# A Nanobody on the Helical Face of Phytoene Synthase

The surface in question is a mostly helical face of phytoene synthase from Actinomycetes, edged by a few loops. It mixes greasy patches of proline, leucine and tryptophan with a dense scatter of arginines and acidic residues. A binder here has to fill shallow hydrophobic ground while matching charges that change sign over short distances.

Target sequence: MAQTRQSSPQSPERLTRPPDAEPSAGPADGWDAGPIGPFLAVDPVVDRLRALRTAWSPADGVAVFNRVYLTVTEEIGRAIEAGAFADRKAATTLDVRFAERYLAAVDAVAADVAPPACWRPLFDYRRHPGVLPLQFALAGINAHIGHDLALAVVDTSRALDCTPADLEDEFDRVGDVLALMEERVREELMPGPDLLEVTDPLTHLLGCWSLERARDGAWLAARSLWQIRRLPALAEEFAERLDRSVGLVGRMLLTPLARRP

The starting binder is a nanobody, numbered sequentially along the chain shown rather than by an antibody scheme.

Starting binder sequence: QVKLEESGGGLVQAGGSLRLSCAASGRTFSSYEMGWFRQTPGKERELVAAIGASGSITHYADSVKGRFTISRDNAKSTVYLQMNSLKPEDTAVYYCAARSIYSVLTYWGPGTQVTVSS

The two are predicted to dock like this:
């Protein structure tokens, strides 16, 4: 018997040993401690959002959200440059990874693949004549804040080898910009006097949804996902249920209120 | 829950080109950030290139920037690494990796050998 057939302790043990070690931020965990934050610049995100603005009709419901989000992203970029965030690297990483979630949904739809459930209502209703511009904007904000923000916090925590708690200041400052954006969106997109008959239903609908509640939910979700990150099946189920629940709220926000033109 | 399978590795002369492909099956491909890593014997696995879930944002290790291009085709659930101007130091096992929007864990393919002869 040739010794070239000897059982290698490495080969048989690796093949028969299930991965029972908890997932970690160690060197074998992919995007860990190496090139931290490979998306450290806001410019590519802004360029993509500008290209989408040009490619879509202004009346398209996704285009309505995209214009709002482009404004927010530009304002966050200016705030970073002005020193409004104590940790510039953390703020930039969070912002880029946050935007990537929306851009991935756009890309899925362009490839004729279902986007995440939280985004699906906006893309499905984007040309619906009974949905007002304000509804489109808030549905996009709901999907992005209610779902994508939580994932972006977890992803950024891993990229920077920190915890969600370490990002609380950045999360809060982003929240301040979002609150100003929501106020501006409501002011700019409120229906004119000729559509007064939709004002009461629209006001009631908007009263059922709150940016602050969505942000609070996203913060809790991020912390929860972080705590269970070493239980992959549970983390994926949690994320899927969050996605679907945010999607249900988005469907509600897109309730057609206007008569067809 | 994604399964990854690399292809396109092999032996190539220095200065040559090679294109690696990584096919994904399972969950929705567009939910994953994708990357290529490489490992030489006795060294840690290192990031070569990464691409965001939309394909709009890319990153390259300094050692390959300008020579390698990562791309993805979400309709075909495939990520590519075009490797040009190959050098002997590019010799390694190349691994495809995926990171889910829904999970912070990395999923790995089995790897493909790339050998660049002088």
């Amino acid at each position: 018997m040739a010794q070239t057939r000897q059982s290698s302790p490495q080969s048989p043990e690796r093949l028969t040993r299930p991965p029972d070690a908890e997932p970690s931020a160690g060197p074998a965990d992919g995007w860990d401690a190496g090139p931290i934050g490979p998306f450290l610049a806001v410019d590519p995100v802004v360029d993509r959002l500008r290209a989408l603005r040009t490619a879509w009709s202004p009346a398209d419901g996704v285009a309505v959200f995209n214009r709002v989000y482009l404004t927010v992203t530009e304002e966050i970029g200016r705030a970073i440059e002005a020193g409004a965030f104590a940790d510039r690297k953390a703020a930039t990483t969070l912002d880029v990874r946050f935007a990537e979630r929306y851009l991935a949904a756009v890309d899925a739809v362009a490839a004729d693949v279902a986007p995440p459930a939280c985004w699906r209502p906006l893309f499905d209703y984007r040309r619906h004549p009974g949905v007002l511009p304000l509804q489109f904007a808030l549905a996009g904000i709901n999907a992005h804040i209610g779902h994508d923000l939580a994932l972006a916090v977890v992803d950024t925590s891993r990229a920077l080898d920190c915890t969600p708690a370490d990002l609380e200041d950045e999360f809060d400052r982003v929240g301040d910009v979002l609150a100003l954006m929501e106020e501006r969106v409501r002011e700019e997109l409120m229906p004119g006097p000729d559509l007064l008959e939709v004002t009461d239903p629209l006001t009631h609908l908007l009263g059922c949804w709150s940016l602050e509640r969505a942000r609070d939910g996203a913060w809790l979700a991020a912390r929860s996902l972080w705590q269970i990150r070493r239980l992959p099946a549970l983390a994926e189920e949690f994320a899927e249920r969050l996605d679907r629940s945010v999607g249900l709220v988005g469907r509600m926000l897109l309730t057609p209120l206007a008569r067809r033109p | 829950q994604v399964k990854l399978e690399e292809s396109g590795g092999g032996l190539v002369q220095a200065g040559g080109s090679l294109r690696l492909s990584c096919a994904a099956s399972g969950r929705t491909f567009s939910s994953y950030e994708m990357g290529w890593f490489r490992q030489t014997p006795g060294k840690e696995r290192e990031l070569v290139a990464a691409i965001g879930a939309s394909g709009s944002i890319t990153h390259y290790a300094d050692s390959v920037k300008g020579r390698f291009t990562i791309s993805r085709d979400n309709a075909k659930s495939t990520v590519y690494l075009q490797m040009n101007s190959l050098k002997p130091e590019d010799t390694a096992v190349y691994y495809c990796a995926a990171r889910s929007i829904y999970s912070v864990l990395t999923y790995w393919g089995p790897g493909t050998q790339v050998t660049v002869s002088s």

In the starting model, the nanobody's second loop (CDR2) lay near the target's Arg48, Glu100 and Leu103. Its third loop (CDR3) ran past the target's Trp31, Asp155 and Arg158 towards Pro232 and Glu236. The structures and the verdicts on binding are all computed estimates of interface quality, and no experiment stands behind them.

## Round 1: Ser54Asn and Tyr102Phe

Together, these mutations were predicted to be strongly damaging, and the parent was kept. In the parent, CDR2 residue Ser54 hydrogen-bonded to the target's Glu100 through both backbone and side chain, and touched Leu103 and Asp107. Tyr102, in CDR3, lay against the target's Glu236 and Ala239. The double mutant gave no reliable placement, so its new contacts cannot be read. Asparagine's larger side chain may have fitted poorly at 54, but the pair does not show which change did the harm.

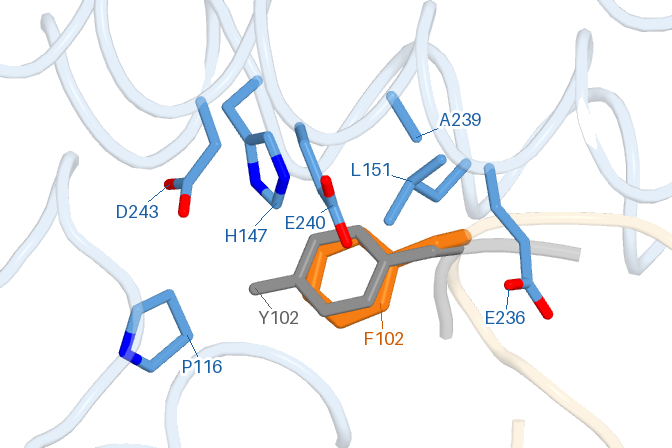
Tyr102Phe laid onto the parent's pose, with the old side chain in gray, the new one in orange and target residues including Leu151, Glu236 and Ala239 in blue. Throughout, dashed lines are the polar contacts of just the one model drawn; the text goes by what most predictions agree on, which may be fewer bonds.

## Round 2: Arg99Phe

Computed binding went down sharply, so the parent stayed as it was. Arg99, in CDR3, formed a salt bridge with the target's Asp155 and lay against Trp31, despite having the like-charged Arg97 and Arg158 nearby. With phenylalanine the model found no trustworthy pose. The likely reason is the lost positive charge: phenylalanine is aromatic, but cannot pair with Asp155.

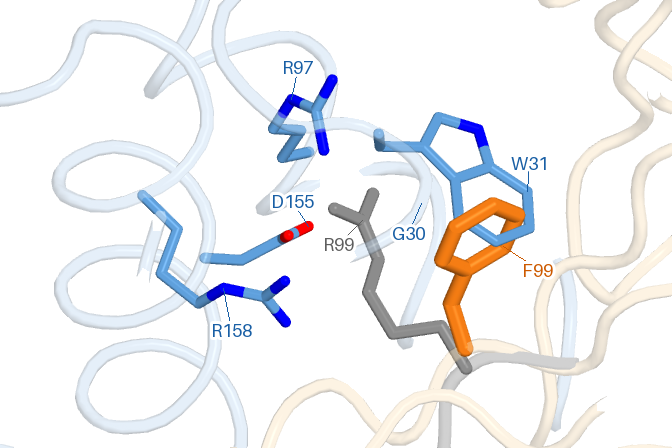
Arg99Phe laid onto the parent's pose, with the target's Trp31, Arg97, Asp155 and Arg158.

## Round 3: Ser56Gln

This CDR2 mutation came out behind in the prediction, and the parent was retained. Ser56 made a hydrogen bond to the target's Arg48. Glutamine is also polar, but the mutant's position on the target was too uncertain to say whether that bond survived. Its much longer side chain may have been hard to accommodate.

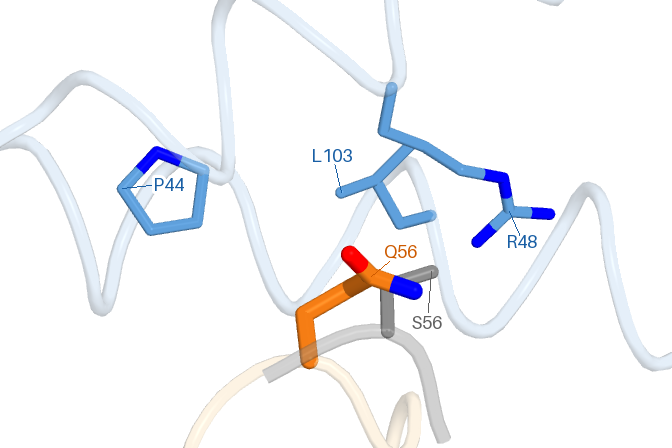
Ser56Gln beside the target's Pro44, Arg48 and Leu103.

## Round 4: Val104Asp

The mutation was predicted to be helpful, and Asp104 was carried forward in a new parent. Val104, in CDR3, had touched the target's Val154 and made a backbone hydrogen bond to Arg158. After a shift in pose, Asp104 formed salt bridges with the target's Arg229 and Arg230, shared a backbone-to-backbone hydrogen bond with Arg229, and lay against Gly26. Elsewhere, the binder's Arg27 gained a salt bridge with Glu236. A negative charge probably suits this arginine-rich patch better than a neutral valine.

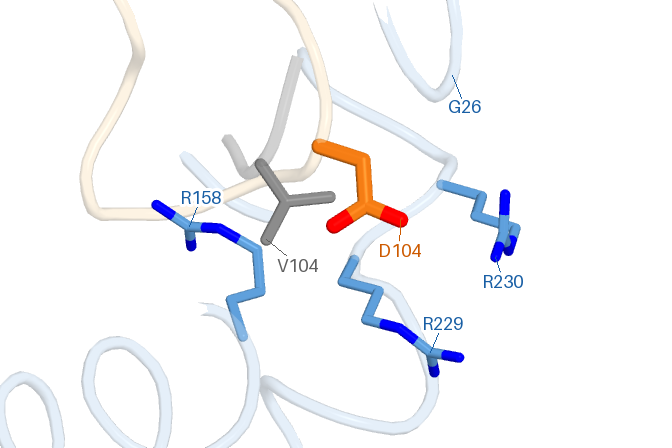
Val104Asp, with the old binder laid onto the new pose, near the target's Gly26, Arg158, Arg229 and Arg230.

## Round 5: Ser54Pro

The mutant was predicted to bind much more weakly, leaving the Asp104 design as the parent. Ser54 still had its backbone and side-chain hydrogen bonds to the target's Glu100, and it touched Leu103 and Ala104. No dependable pose emerged for the proline version. Proline has no polar side-chain group, so the side-chain bond to Glu100 could not have been kept, which may explain part of the loss.

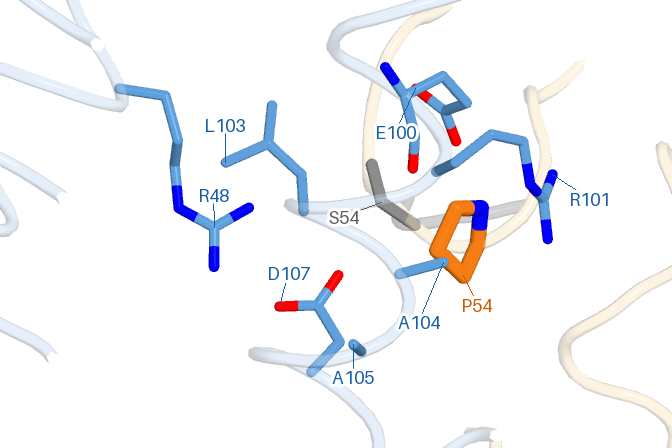
Ser54Pro laid onto the parent's pose, with the target's Glu100, Leu103, Ala104 and Asp107.

## Round 6: Ser56Thr

Here computed binding went up by a large margin, and Thr56 joined Asp104 in the parent. Serine had offered only its hydrogen bond to the target's Arg48. Threonine kept that bond and also made contact with Pro44, Val45 and Leu103. The extra methyl group, small but greasy, probably accounts for the added contact. The pose shifted too: the binder's Ser103 now met Arg229, while Arg27 lost its packing against Glu236.

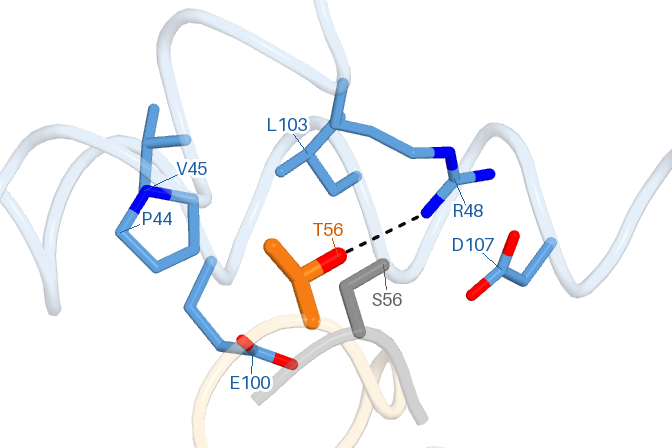
Ser56Thr with the target's Pro44, Val45, Arg48 and Leu103.

## Round 7: Ile57Tyr and Thr106Asp

The pair was predicted to be advantageous, and both mutations entered the parent. In CDR2, Ile57 had rested on the target's Phe39, Val96 and Glu100. Tyr57 instead covered Ile36, Leu40, Pro44, Val45 and Val96, and its side chain hydrogen-bonded to the backbone of Ala41. In CDR3, Thr106 had made only slight contact with Trp31, whereas Asp106 formed a salt bridge with Arg158.

The pose moved as well. The binder's Glu33 and Ala50 reached the target's Pro35, while Ser54 lost contact with Ala104 and Thr56 with Leu103. Tyrosine's size and the new negative charge both plausibly helped, but their shares cannot be separated.

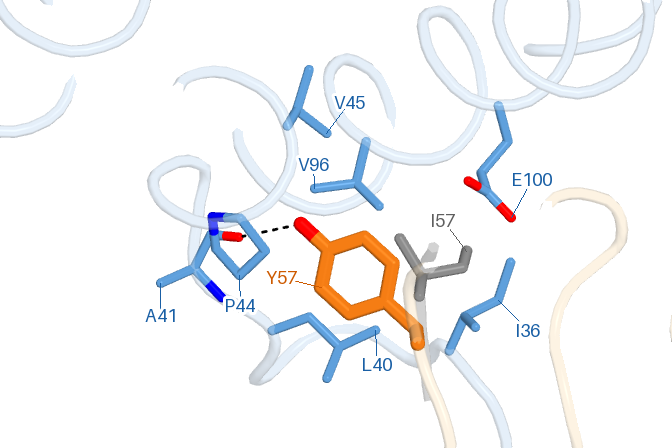
Ile57Tyr with the target's Ile36, Leu40, Ala41, Pro44, Val45 and Val96.

## Round 8: Asp104Arg and Leu105Met

This CDR3 pair was predicted to be severely harmful, and neither mutation was kept. Asp104 had held salt bridges with the target's Arg229 and Arg230. Arg104 instead placed a positive charge near three others, Arg158, Arg229 and Arg230. Met105 still touched Pro232, as Leu105 had. Charge repulsion at 104 is the likelier cause, although the paired design does not prove it. A new contact between the binder's Ile101 and Asp155 did not make up the difference.

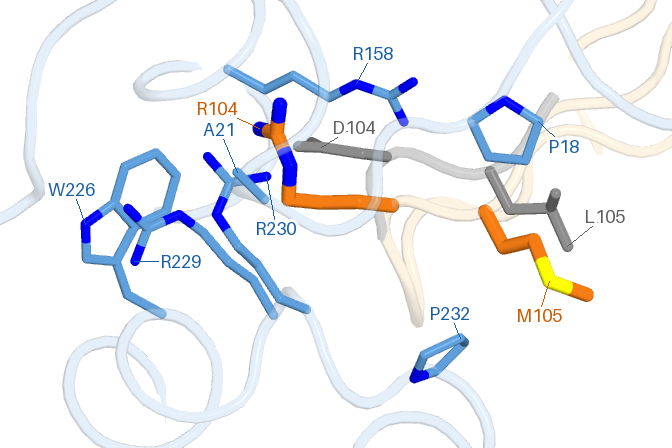
Asp104Arg and Leu105Met with the target's Arg158, Arg229, Arg230 and Pro232.

## Round 9: Phe29Ile and Ile101Thr

The double mutant came out ahead in the prediction and became the parent. The contacts do not explain why. Residue 29, in CDR1, had no lasting contact with the target before or after. In CDR3, Ile101 had rested on the target's Arg101, while Thr101 made only glancing contact with Arg101, Leu151, Val154 and Asp155. Nearby, the binder's Tyr102 gained contact with Leu225, and Ser103 lost Pro232. Neither mutation can be given the credit.

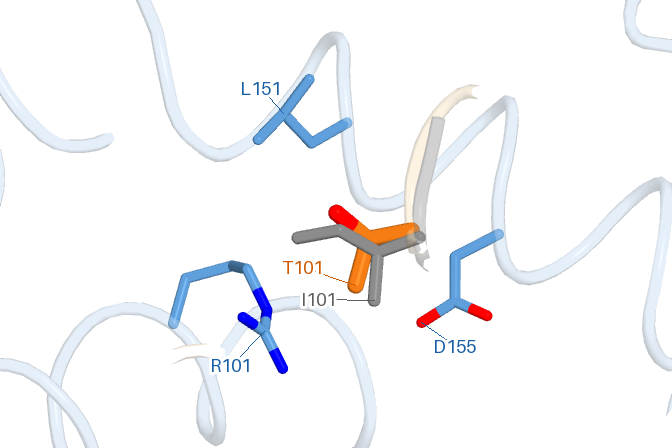
Ile101Thr beside the target's Arg101, Leu151 and Asp155.

## Round 10: Tyr57Met

Returning position 57 to an aliphatic side chain was predicted to be very damaging, and Tyr57 stayed in the parent. Met57 still met the target's Ile36, Pro44 and Val96, but contact with Leu40 and Val45 disappeared, as did the hydrogen bond to the backbone of Ala41. Methionine is greasy but not aromatic, and it has no hydroxyl, which probably left it a poor substitute. The binder's Arg27 also lost a salt bridge with Glu240, while Glu33 gained contact with Trp31.

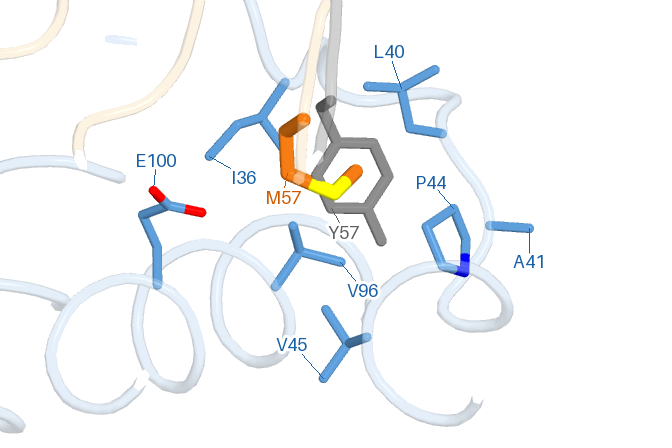
Tyr57Met with the target's Ile36, Leu40, Ala41, Pro44 and Val45.

## Round 11: Ile51Val

This mutation was predicted to be harmless, with computed binding essentially unchanged, so the parent was not replaced. Ile51, in CDR2, only grazed the target's Pro35, and Val51 had no steady contact at all. With so little at stake, trimming one greasy side chain to a slightly smaller one would be expected to matter little. The pose did shift, and the binder's Asp106 lost its packing against Trp31.

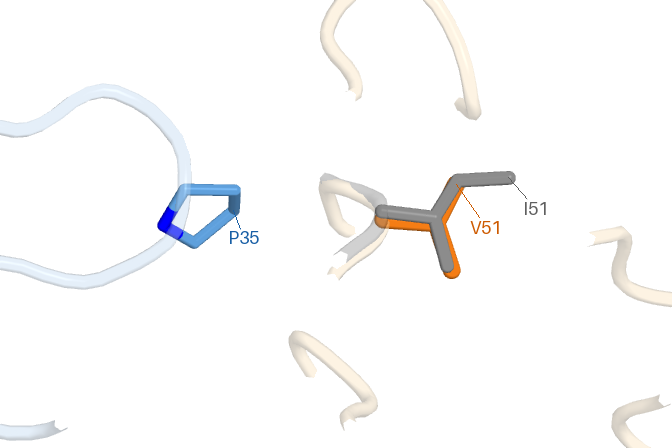
Ile51Val near the target's Pro35.

## Round 12: Ala50Met

Methionine was predicted to be tolerated here, neither gaining nor losing noticeably, and the parent again stood. Both Ala50 and Met50 touched the target's Pro35. Around them, contacts were traded: the binder's Glu33 met Trp31 and Phe37 met Gly30, but Tyr57 lost Ile36 and Leu40, and Asp106 lost Trp31. These gains and losses may simply have balanced.

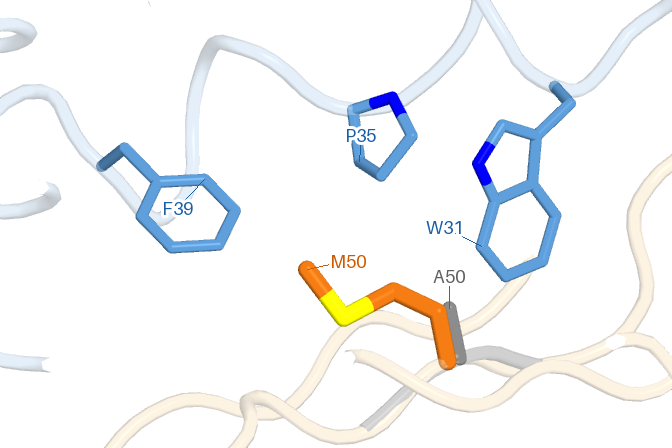
Ala50Met with the target's Trp31, Pro35 and Phe39.

## Round 13: Ala53Pro

The mutant was predicted to bind more weakly, and Ala53 was retained. This CDR2 residue had made a backbone hydrogen bond to the target's Glu100. Pro53 still leaned on Glu100, but the bond was gone, probably because proline's backbone is less able to hydrogen-bond. The binder's Thr101 gained a hydrogen bond to Arg101 and contact with Leu151, which did not rescue the design.

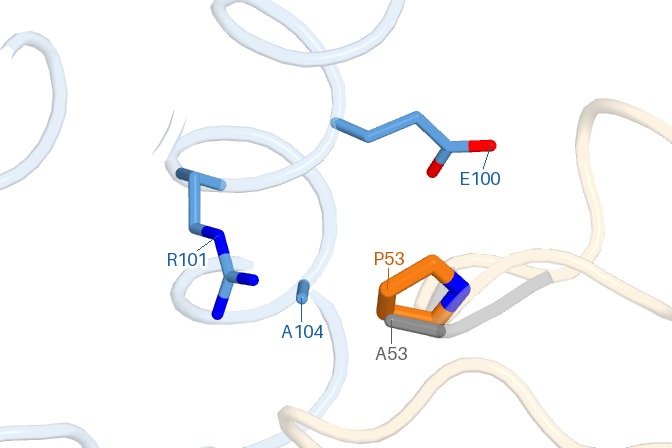
Ala53Pro with the target's Glu100, Arg101 and Ala104.

## Round 14: Arg99Ile

Computed binding fell heavily, and Arg99 remained in the parent. By this stage the arginine's side chain hydrogen-bonded to the backbone of the target's Trp31 and Asp32, as well as packing against Trp31 and forming the salt bridge with Asp155. The isoleucine version had no settled pose. An uncharged, nonpolar side chain can supply neither the salt bridge nor the hydrogen bonds, which is the likely cause.

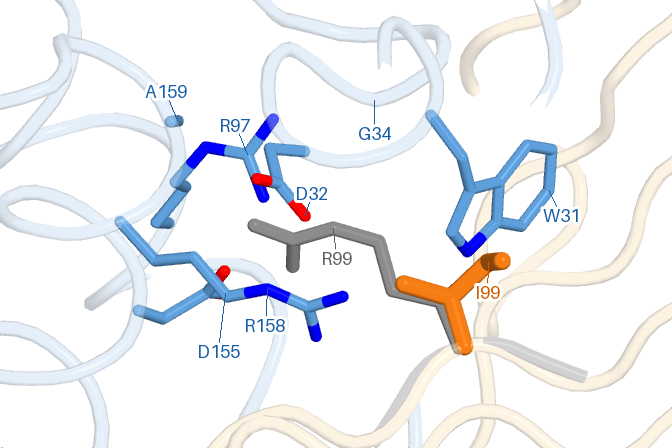
Arg99Ile laid onto the parent's pose, with the target's Trp31, Asp32, Asp155 and Arg158.

## Round 15: Arg99Ser

Serine was also predicted to be strongly harmful at this position, so the parent held. Unlike isoleucine, it gave a readable pose: Ser99 still touched the target's Trp31, but the salt bridge with Asp155 and the hydrogen bonds to the backbone of Trp31 and Asp32 were lost. Polarity without charge or reach was apparently not enough. The pose shifted, costing the binder's Ser31 a backbone hydrogen bond to Arg101, while Thr101 gained a bond to that same residue.

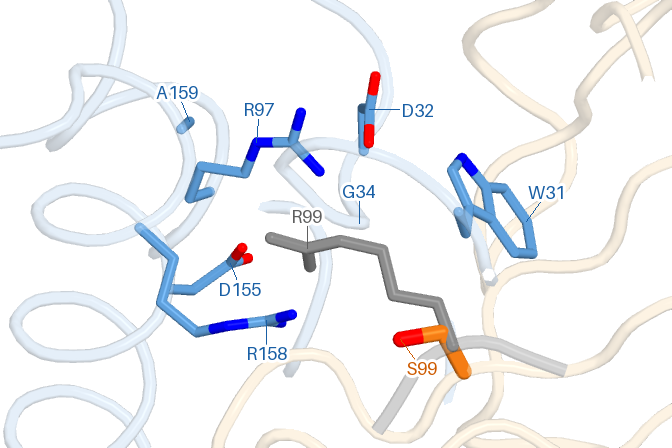
Arg99Ser with the target's Trp31, Asp32, Asp155 and Arg158.

## Round 16: Ser54Asn and Ser103Leu

The pair came out far behind in the prediction, and neither mutation was adopted. Asn54 touched the target's Glu100, Leu103 and Ala104, but both of Ser54's hydrogen bonds to Glu100 were missing. Leu103 kept the backbone hydrogen bond that Ser103 made to Arg158, but moved off Arg229 to meet Pro232 and Glu236.

The pose shifted, and the binder's Arg27 lost its contacts with Glu236 and Glu240. The missing bonds to Glu100 may have contributed, but the two mutations cannot be separated.

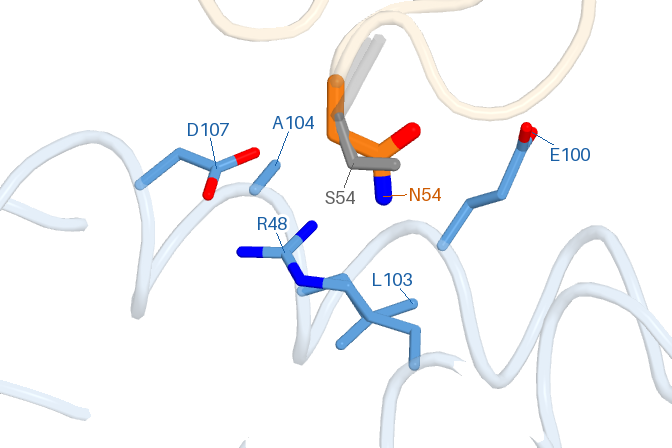
Ser54Asn with the target's Arg48, Glu100, Leu103 and Ala104.

## The final design

The best design overall was the parent from round 9, predicted to be far better than the starting nanobody. It carries Phe29Ile, Ser56Thr, Ile57Tyr, Ile101Thr, Val104Asp and Thr106Asp.

Final binder sequence: QVKLEESGGGLVQAGGSLRLSCAASGRTISSYEMGWFRQTPGKERELVAAIGASGTYTHYADSVKGRFTISRDNAKSTVYLQMNSLKPEDTAVYYCAARSTYSDLDYWGPGTQVTVSS

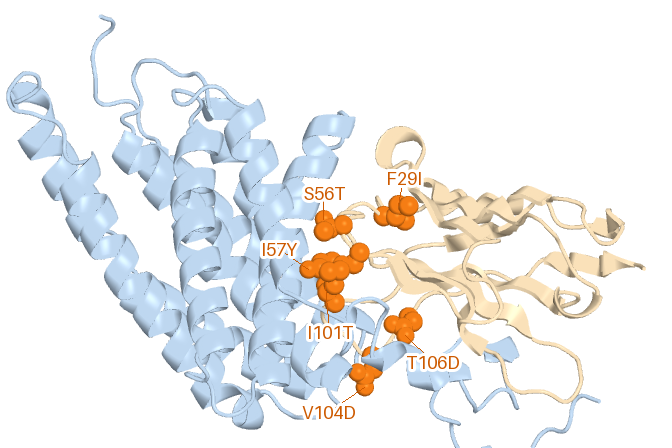
The whole final complex, with the target in pale blue, the binder in pale orange, and the side chains that differ from the start as orange spheres.

## What this target wants from a binder

The predictions favor a positive anchor at binder position 99, where arginine pairs with the target's Asp155 and lies on Trp31. Phenylalanine, isoleucine and serine were each predicted to be far worse. At 104 they favor a negative charge facing the target's Arg229 and Arg230. Aspartate improved on valine, and arginine, tested only alongside Leu105Met, fared badly. Aspartate at 106 may help in the same way through Arg158, but it was never tested alone.

In CDR2, position 56 favors a small side chain that is both polar and greasy: threonine surpassed serine, while glutamine fell behind it. Position 57 favors tyrosine over methionine; its advantage over isoleucine is less certain, because it arrived together with Asp106. Positions 53 and 54 supply hydrogen bonds to the target's Glu100, and proline is best avoided at both. Asparagine at 54 also looks unpromising, though it was only tried in pairs.

Positions 50 and 51 appear tolerant of the greasy replacements tried. The benefit of the changes at 29 and 101 remains unexplained, so they are weak grounds for a general rule.